# Edits to a minibinder against an Actinomycetota antitoxin

The target is an antitoxin from Actinomycetota, or possibly one domain of it.

Target sequence: MNEKLDAISDQLRTISDDLADIAIEALREAIDDKEFSGKRPEVERRVTRARRAVDKAAGILNESPGPSSP

Starting binder sequence: SIEEEIEKAIKKMKRKLKELEREGPDSKNAQRVVRSFIDDLEEDLKEYKKEGDEKFAENILEQAKVYVKEVKEIIDHVRRRRRRRRR

All structures and binding effects described here come from computation rather than measurement.

1. The first mutant is Asn29Trp/Asp40Glu/Asn59Asp. In binder helix 2, Asn29 hydrogen-bonds to the target backbone at Ile31 and Asp33, and Asp40 forms salt bridges with target Arg40 and Arg45. In helix 3, Asn59 makes a backbone hydrogen bond with target Arg52. The mutant is predicted to be less able to bind, so the starting design remains the running best. No reliable complex emerges. Tryptophan may be too bulky to replace the bonding amide, but the edits cannot be separated.

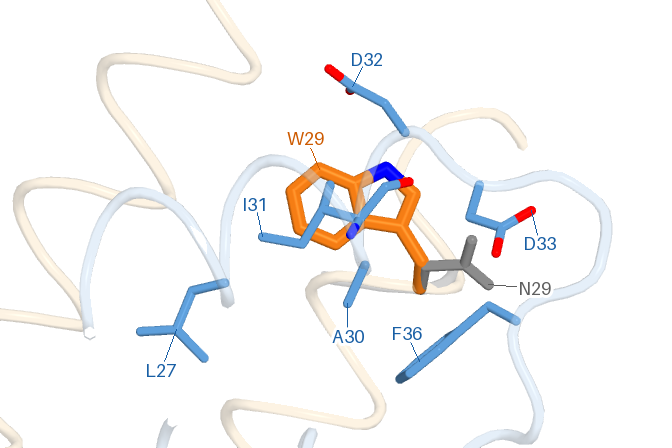
Asn29Trp is overlaid on the earlier pose near target Ile31, Asp33 and Phe36, with the old side chain gray, the new one orange and target residues blue. Each close-up shows one of several predicted models, with close polar atoms joined by dashes; only those that persist from model to model count as bonds in the text.

2. His77Asp replaces a helix 3 histidine that lies against target Arg28 and hydrogen-bonds to target Asp32. Predicted binding worsens, and the edit is dropped. The binder cannot be placed with confidence, plausibly because the new carboxylate repels target Asp32.

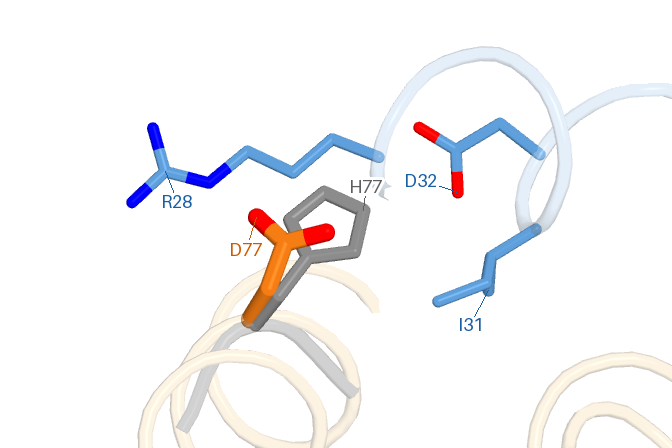
His77Asp is overlaid on the earlier pose near target Arg28, Ile31 and Asp32.

3. Gln63Leu/Glu70Lys alters helix 3 residues that touch target Arg52 and Leu27, respectively. Glu70 also sits near the like-charged target Glu44. Our model suggests that the pair hinders recognition, and it is discarded. With no dependable pose, it is unclear why removing an apparent repulsion brings no net benefit.

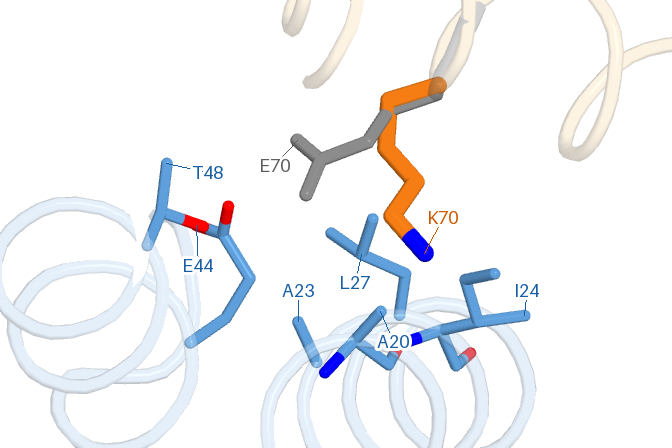
Glu70Lys is overlaid on the earlier pose near target Leu27 and Glu44.

4. Val66Asn changes a helix 3 valine that only grazes target Thr48 and Arg51. The computed effect on binding is positive, and this mutant becomes the running best. Asn66 rests against target Arg51, while binder Ser36 gains a hydrogen bond to target Arg40. An amide probably suits this charged surface better than a small hydrocarbon does.

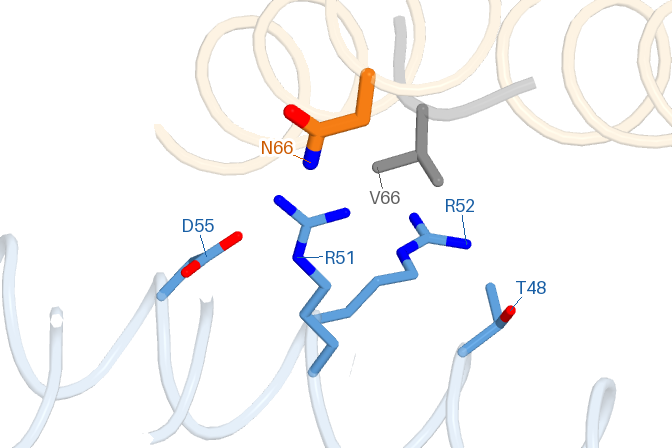
Val66Asn is shown with target Thr48, Arg51 and Asp55.

5. Asn59Phe replaces a residue that now makes only slight contact with target Lys56. The mutant is expected to bind less well and is not kept. Phe59 lies against target Arg52, but a large nonpolar ring may be a poor match for such polar surroundings.

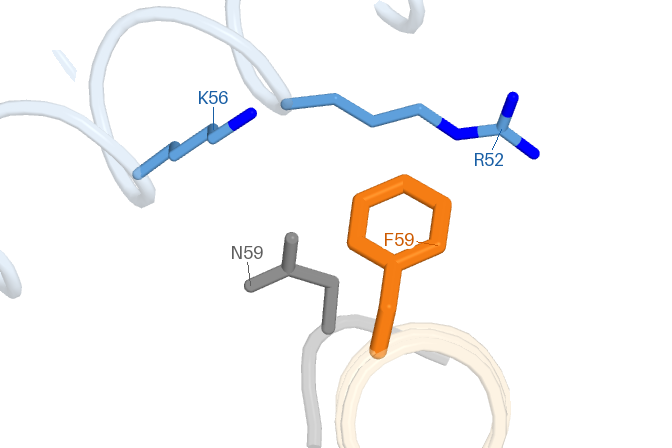
Asn59Phe is shown with target Arg52 and Lys56.

6. Asn29Leu/Ser36Ala alters two helix 2 residues that hydrogen-bond to the target, Asn29 to the backbone of Ile31 and Asp33, and Ser36 to Arg40. Modelled binding worsens sharply, and the running best stands. No trustworthy pose is found. Neither new side chain can form hydrogen bonds, a likely cause, although each edit's share is unknown.

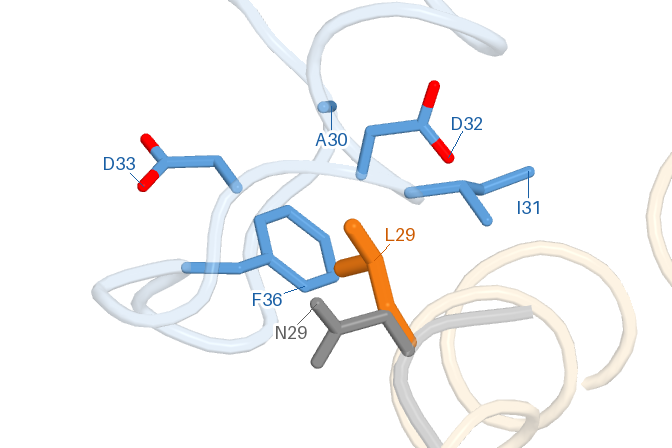
Asn29Leu is overlaid on the earlier pose near target Ile31, Asp33 and Phe36.

7. Asn59Ser shortens the asparagine that skims target Lys56. Our model suggests that the edit enhances recognition, and it joins Asn66 in the running best. Ser59 hydrogen-bonds to target Arg52. Its small hydroxyl seems to engage the arginine better than either the amide or the phenyl ring.

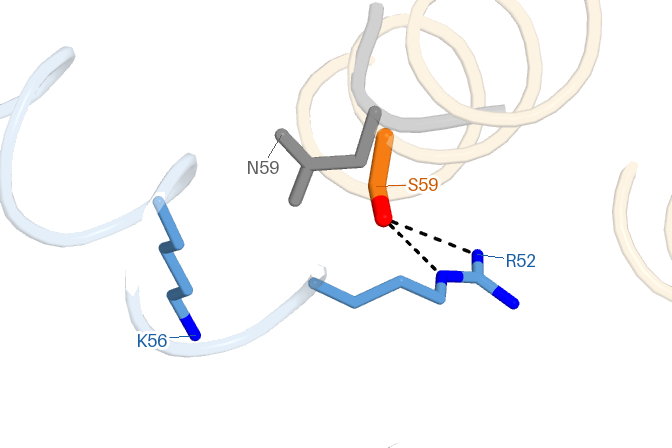
Asn59Ser is shown with target Arg52 and Lys56.

8. Asn29Ser/His77Arg changes the asparagine bonded to the target backbone and the histidine that meets target Arg28 and Asp32. The predicted effect is negative, and neither edit is retained. The binder shifts, with Ser29 touching target Gly38 and Arg77 forming a salt bridge to target Asp32. The new contacts may not repay the loss of Asn29's hydrogen bonds and of helix 2 packing against target Leu27, Ile31 and Arg40.

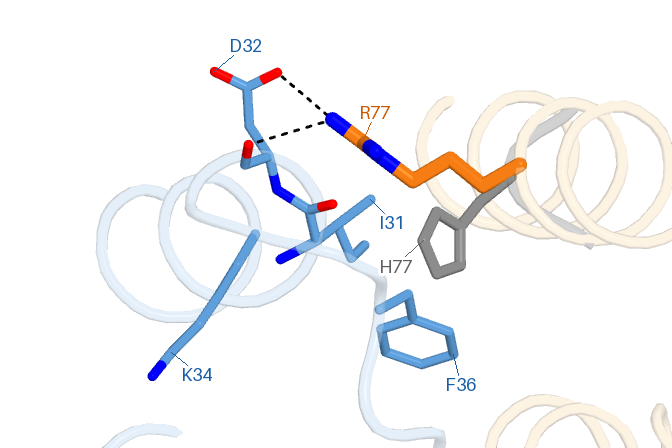
His77Arg is shown near target Ile31 and Asp32, with the old binder overlaid on the new pose.

9. Ile74Val trims one carbon from a helix 3 residue in contact with target Ile31. The mutant is predicted to be far less able to bind and is set aside. Val74 touches target Leu27 and Ile31, but binder Asp44 loses its salt bridge to target Arg52, and binder Tyr67 its hydrogen bond to target Arg40. The longer isoleucine may seat the helices so that these distant contacts can form.

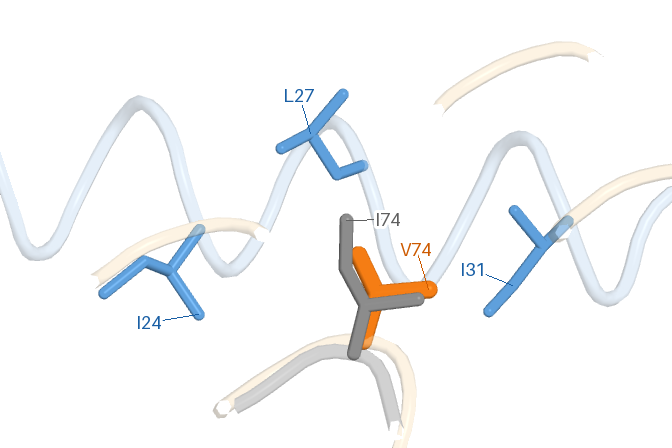
Ile74Val is shown with target Ile24, Leu27 and Ile31.

10. Asp40Gln/Gln63Leu/His77Tyr alters Asp40, salt-bridged to target Arg40, along with Gln63, against target Arg52, and His77, against target Arg28 and Asp32. Computed binding worsens greatly, leaving the running best unchanged. Gln40 and Leu63 scarcely reach the target, while Tyr77 keeps the histidine's contacts and adds target Ile31. The lost salt bridge is a plausible cause, though it is not tested alone.

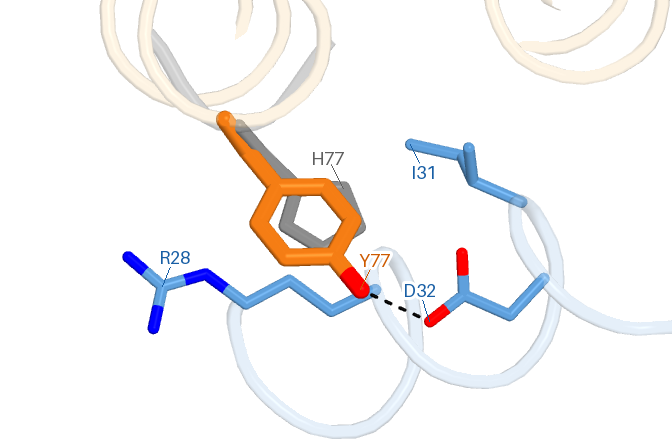
His77Tyr is shown with target Arg28, Ile31 and Asp32.

11. Gln63Arg/Tyr67Glu/Arg81Asn changes three helix 3 residues. Gln63 touches target Arg52, Tyr67 hydrogen-bonds to target Arg40, and Arg81 engages both the backbone of target Ile31 and the charge of target Asp32. Our model suggests poorer recognition, and the mutant is dropped. Glu67 forms a salt bridge with target Arg40, but Arg63 brings a positive charge close to that same residue, and Asn81 offers only a hydrogen bond to target Asp32. Either drawback could outweigh the new bridge.

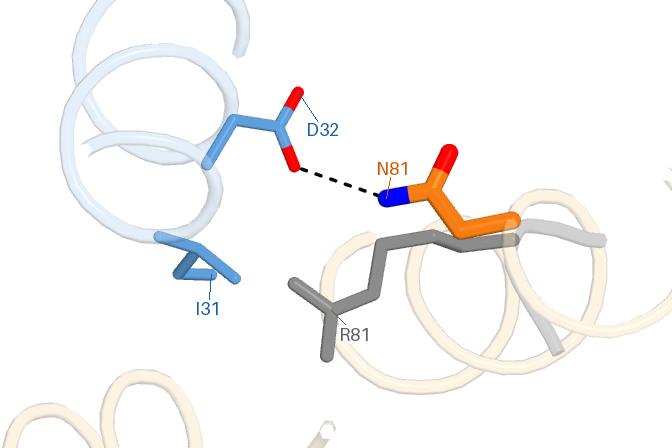
Arg81Asn is shown with target Ile31 and Asp32.

12. Gln63Leu, now alone, replaces the glutamine lying against target Arg52. The modelled effect is about neutral, and the running best keeps Gln63. Leucine preserves the contact, so the amide appears dispensable here. This suggests that the accompanying edits drove the losses in mutants 3 and 10.

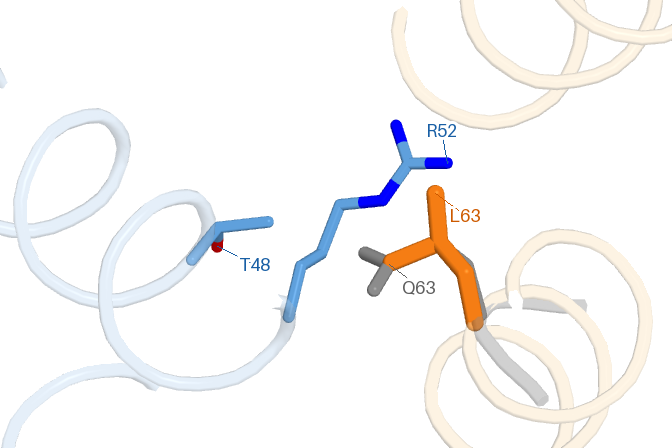
Gln63Leu is shown with target Thr48 and Arg52.

13. Asp44Glu/Glu62Ile/Tyr67His spans helices 2 and 3. Binder Asp44 pairs with target Arg52, Glu62 presses against the like-charged target Asp55, and Tyr67 contacts target Arg40 and Thr48. The mutant is expected to bind better, and all three edits are carried forward. Binder Glu44 keeps the salt bridge, Ile62 rests on target Asp55 and Lys56, and His67 still touches Thr48 but loses the hydrogen bond to Arg40. Relief of repulsion at position 62 is a likely contributor, but no edit is isolated.

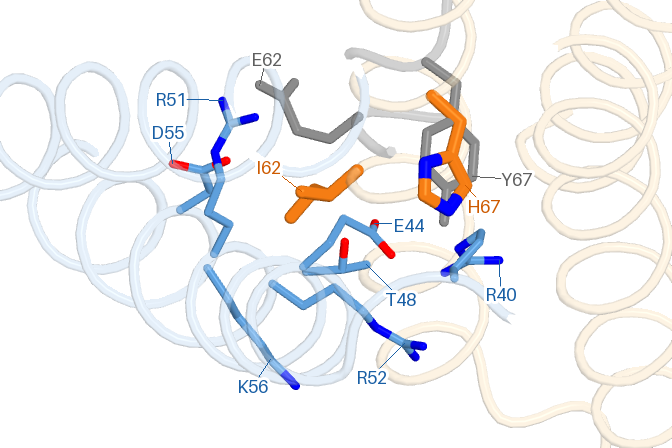
Glu62Ile and Tyr67His are shown with target Arg40, Thr48, Asp55 and Lys56.

14. Arg32Lys changes a helix 2 residue that leans on Phe36 and Gly38 in the target's loop. Predicted binding holds, and Arg32 stays. Lysine makes the same contacts, suggesting that either long, basic side chain serves.

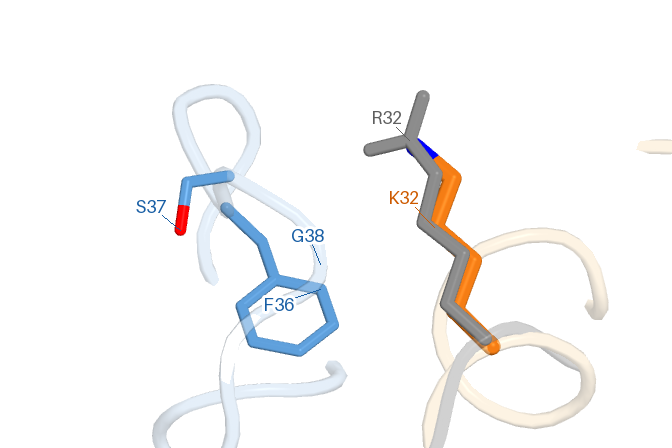
Arg32Lys is shown with target Phe36, Ser37 and Gly38.

15. Val33Ile/Arg81Lys alters Val33, which meets target Phe36 and Arg40 from helix 2, and Arg81, which bonds to target Ile31 and Asp32. Our model suggests that recognition is essentially unaffected, and the pair is not adopted. Ile33 additionally reaches target Leu27 and Ile31, while Lys81 retains the salt bridge but loses the backbone hydrogen bond. The gain and loss may cancel, or both may be minor.

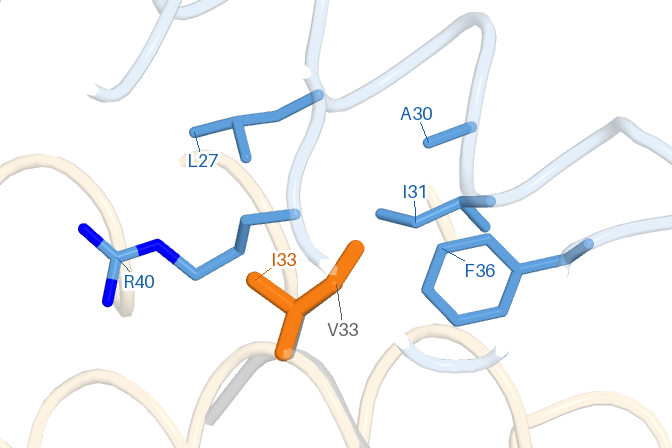
Val33Ile is shown with target Leu27, Ile31, Phe36 and Arg40.

16. His77Tyr/Arg87Gln changes the histidine beside target Arg28 and Asp32, plus the binder's last residue, which has no stable target contact. The computed effect is positive, and the mutant becomes the running best. Tyr77 keeps the hydrogen bond to target Asp32 and extends onto target Ile31, while binder Glu58 gains a salt bridge to target Lys56. Gln87 makes no lasting contact, so the larger ring is the likelier cause, though it is not tested alone. This result also adds suspicion to Asp40Gln in mutant 10.

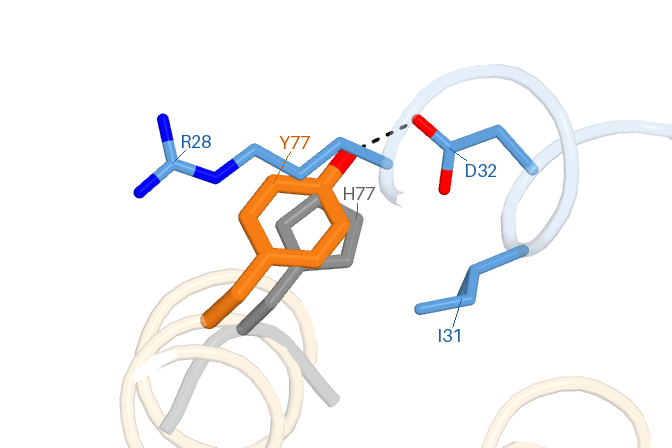
His77Tyr is shown with target Arg28, Ile31 and Asp32.

17. Ala57Leu/His67Phe alters helix 3, where Ala57 has no persistent target contact and His67 now only brushes target Arg40, Glu44 and Thr48. The mutant is predicted to be less able to bind and is not kept. Leu57 stays off the interface and Phe67 touches target Thr48. Contacts elsewhere are both gained and lost, the bridge from binder Glu58 to target Lys56 among the losses, and they give no clear explanation.

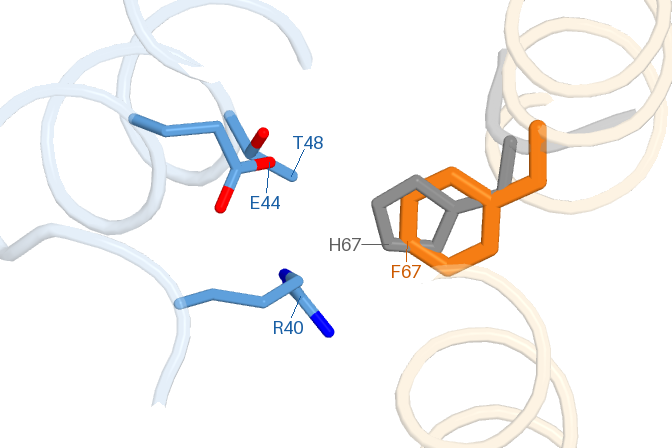
His67Phe is shown with target Arg40, Glu44 and Thr48.

The best design overall is mutant 16, which carries Asp44Glu/Asn59Ser/Glu62Ile/Val66Asn/Tyr67His/His77Tyr/Arg87Gln. Its interface is modelled with confidence, and it is predicted to bind far better than the starting design.

Final binder sequence: SIEEEIEKAIKKMKRKLKELEREGPDSKNAQRVVRSFIDDLEEELKEYKKEGDEKFAESILIQAKNHVKEVKEIIDYVRRRRRRRRQ

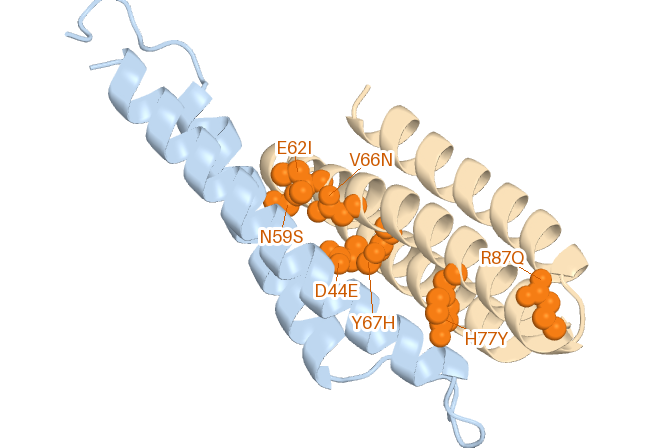
The final complex is shown with the target pale blue, the binder pale orange and side chains that differ from the start as orange spheres.

The predictions favor a binder that covers the target's hydrophobic Leu27, Ile31 and Phe36 with nonpolar side chains at binder positions 33, 37 and 74, with isoleucine strongly preferred over valine at 74. Around this patch, they favor Asn29 to bond to the target backbone, a hydrogen-bonding ring such as tyrosine at 77, and a basic residue at 81 opposite target Asp32.

On the target's charged face, the predictions favor acids at binder positions 40 and 44 to pair with target Arg40, Arg45 and Arg52, small polar residues at 59 and 66, and an uncharged residue at 62 beside target Asp55. Positions 32 and 63 tolerate lysine and leucine, respectively. The clearest things to avoid are aspartate at 77, phenylalanine at 59 and valine at 74. Replacing Asn29 or neutralizing Asp40 also appears unfavorable, although that evidence comes only from combined edits.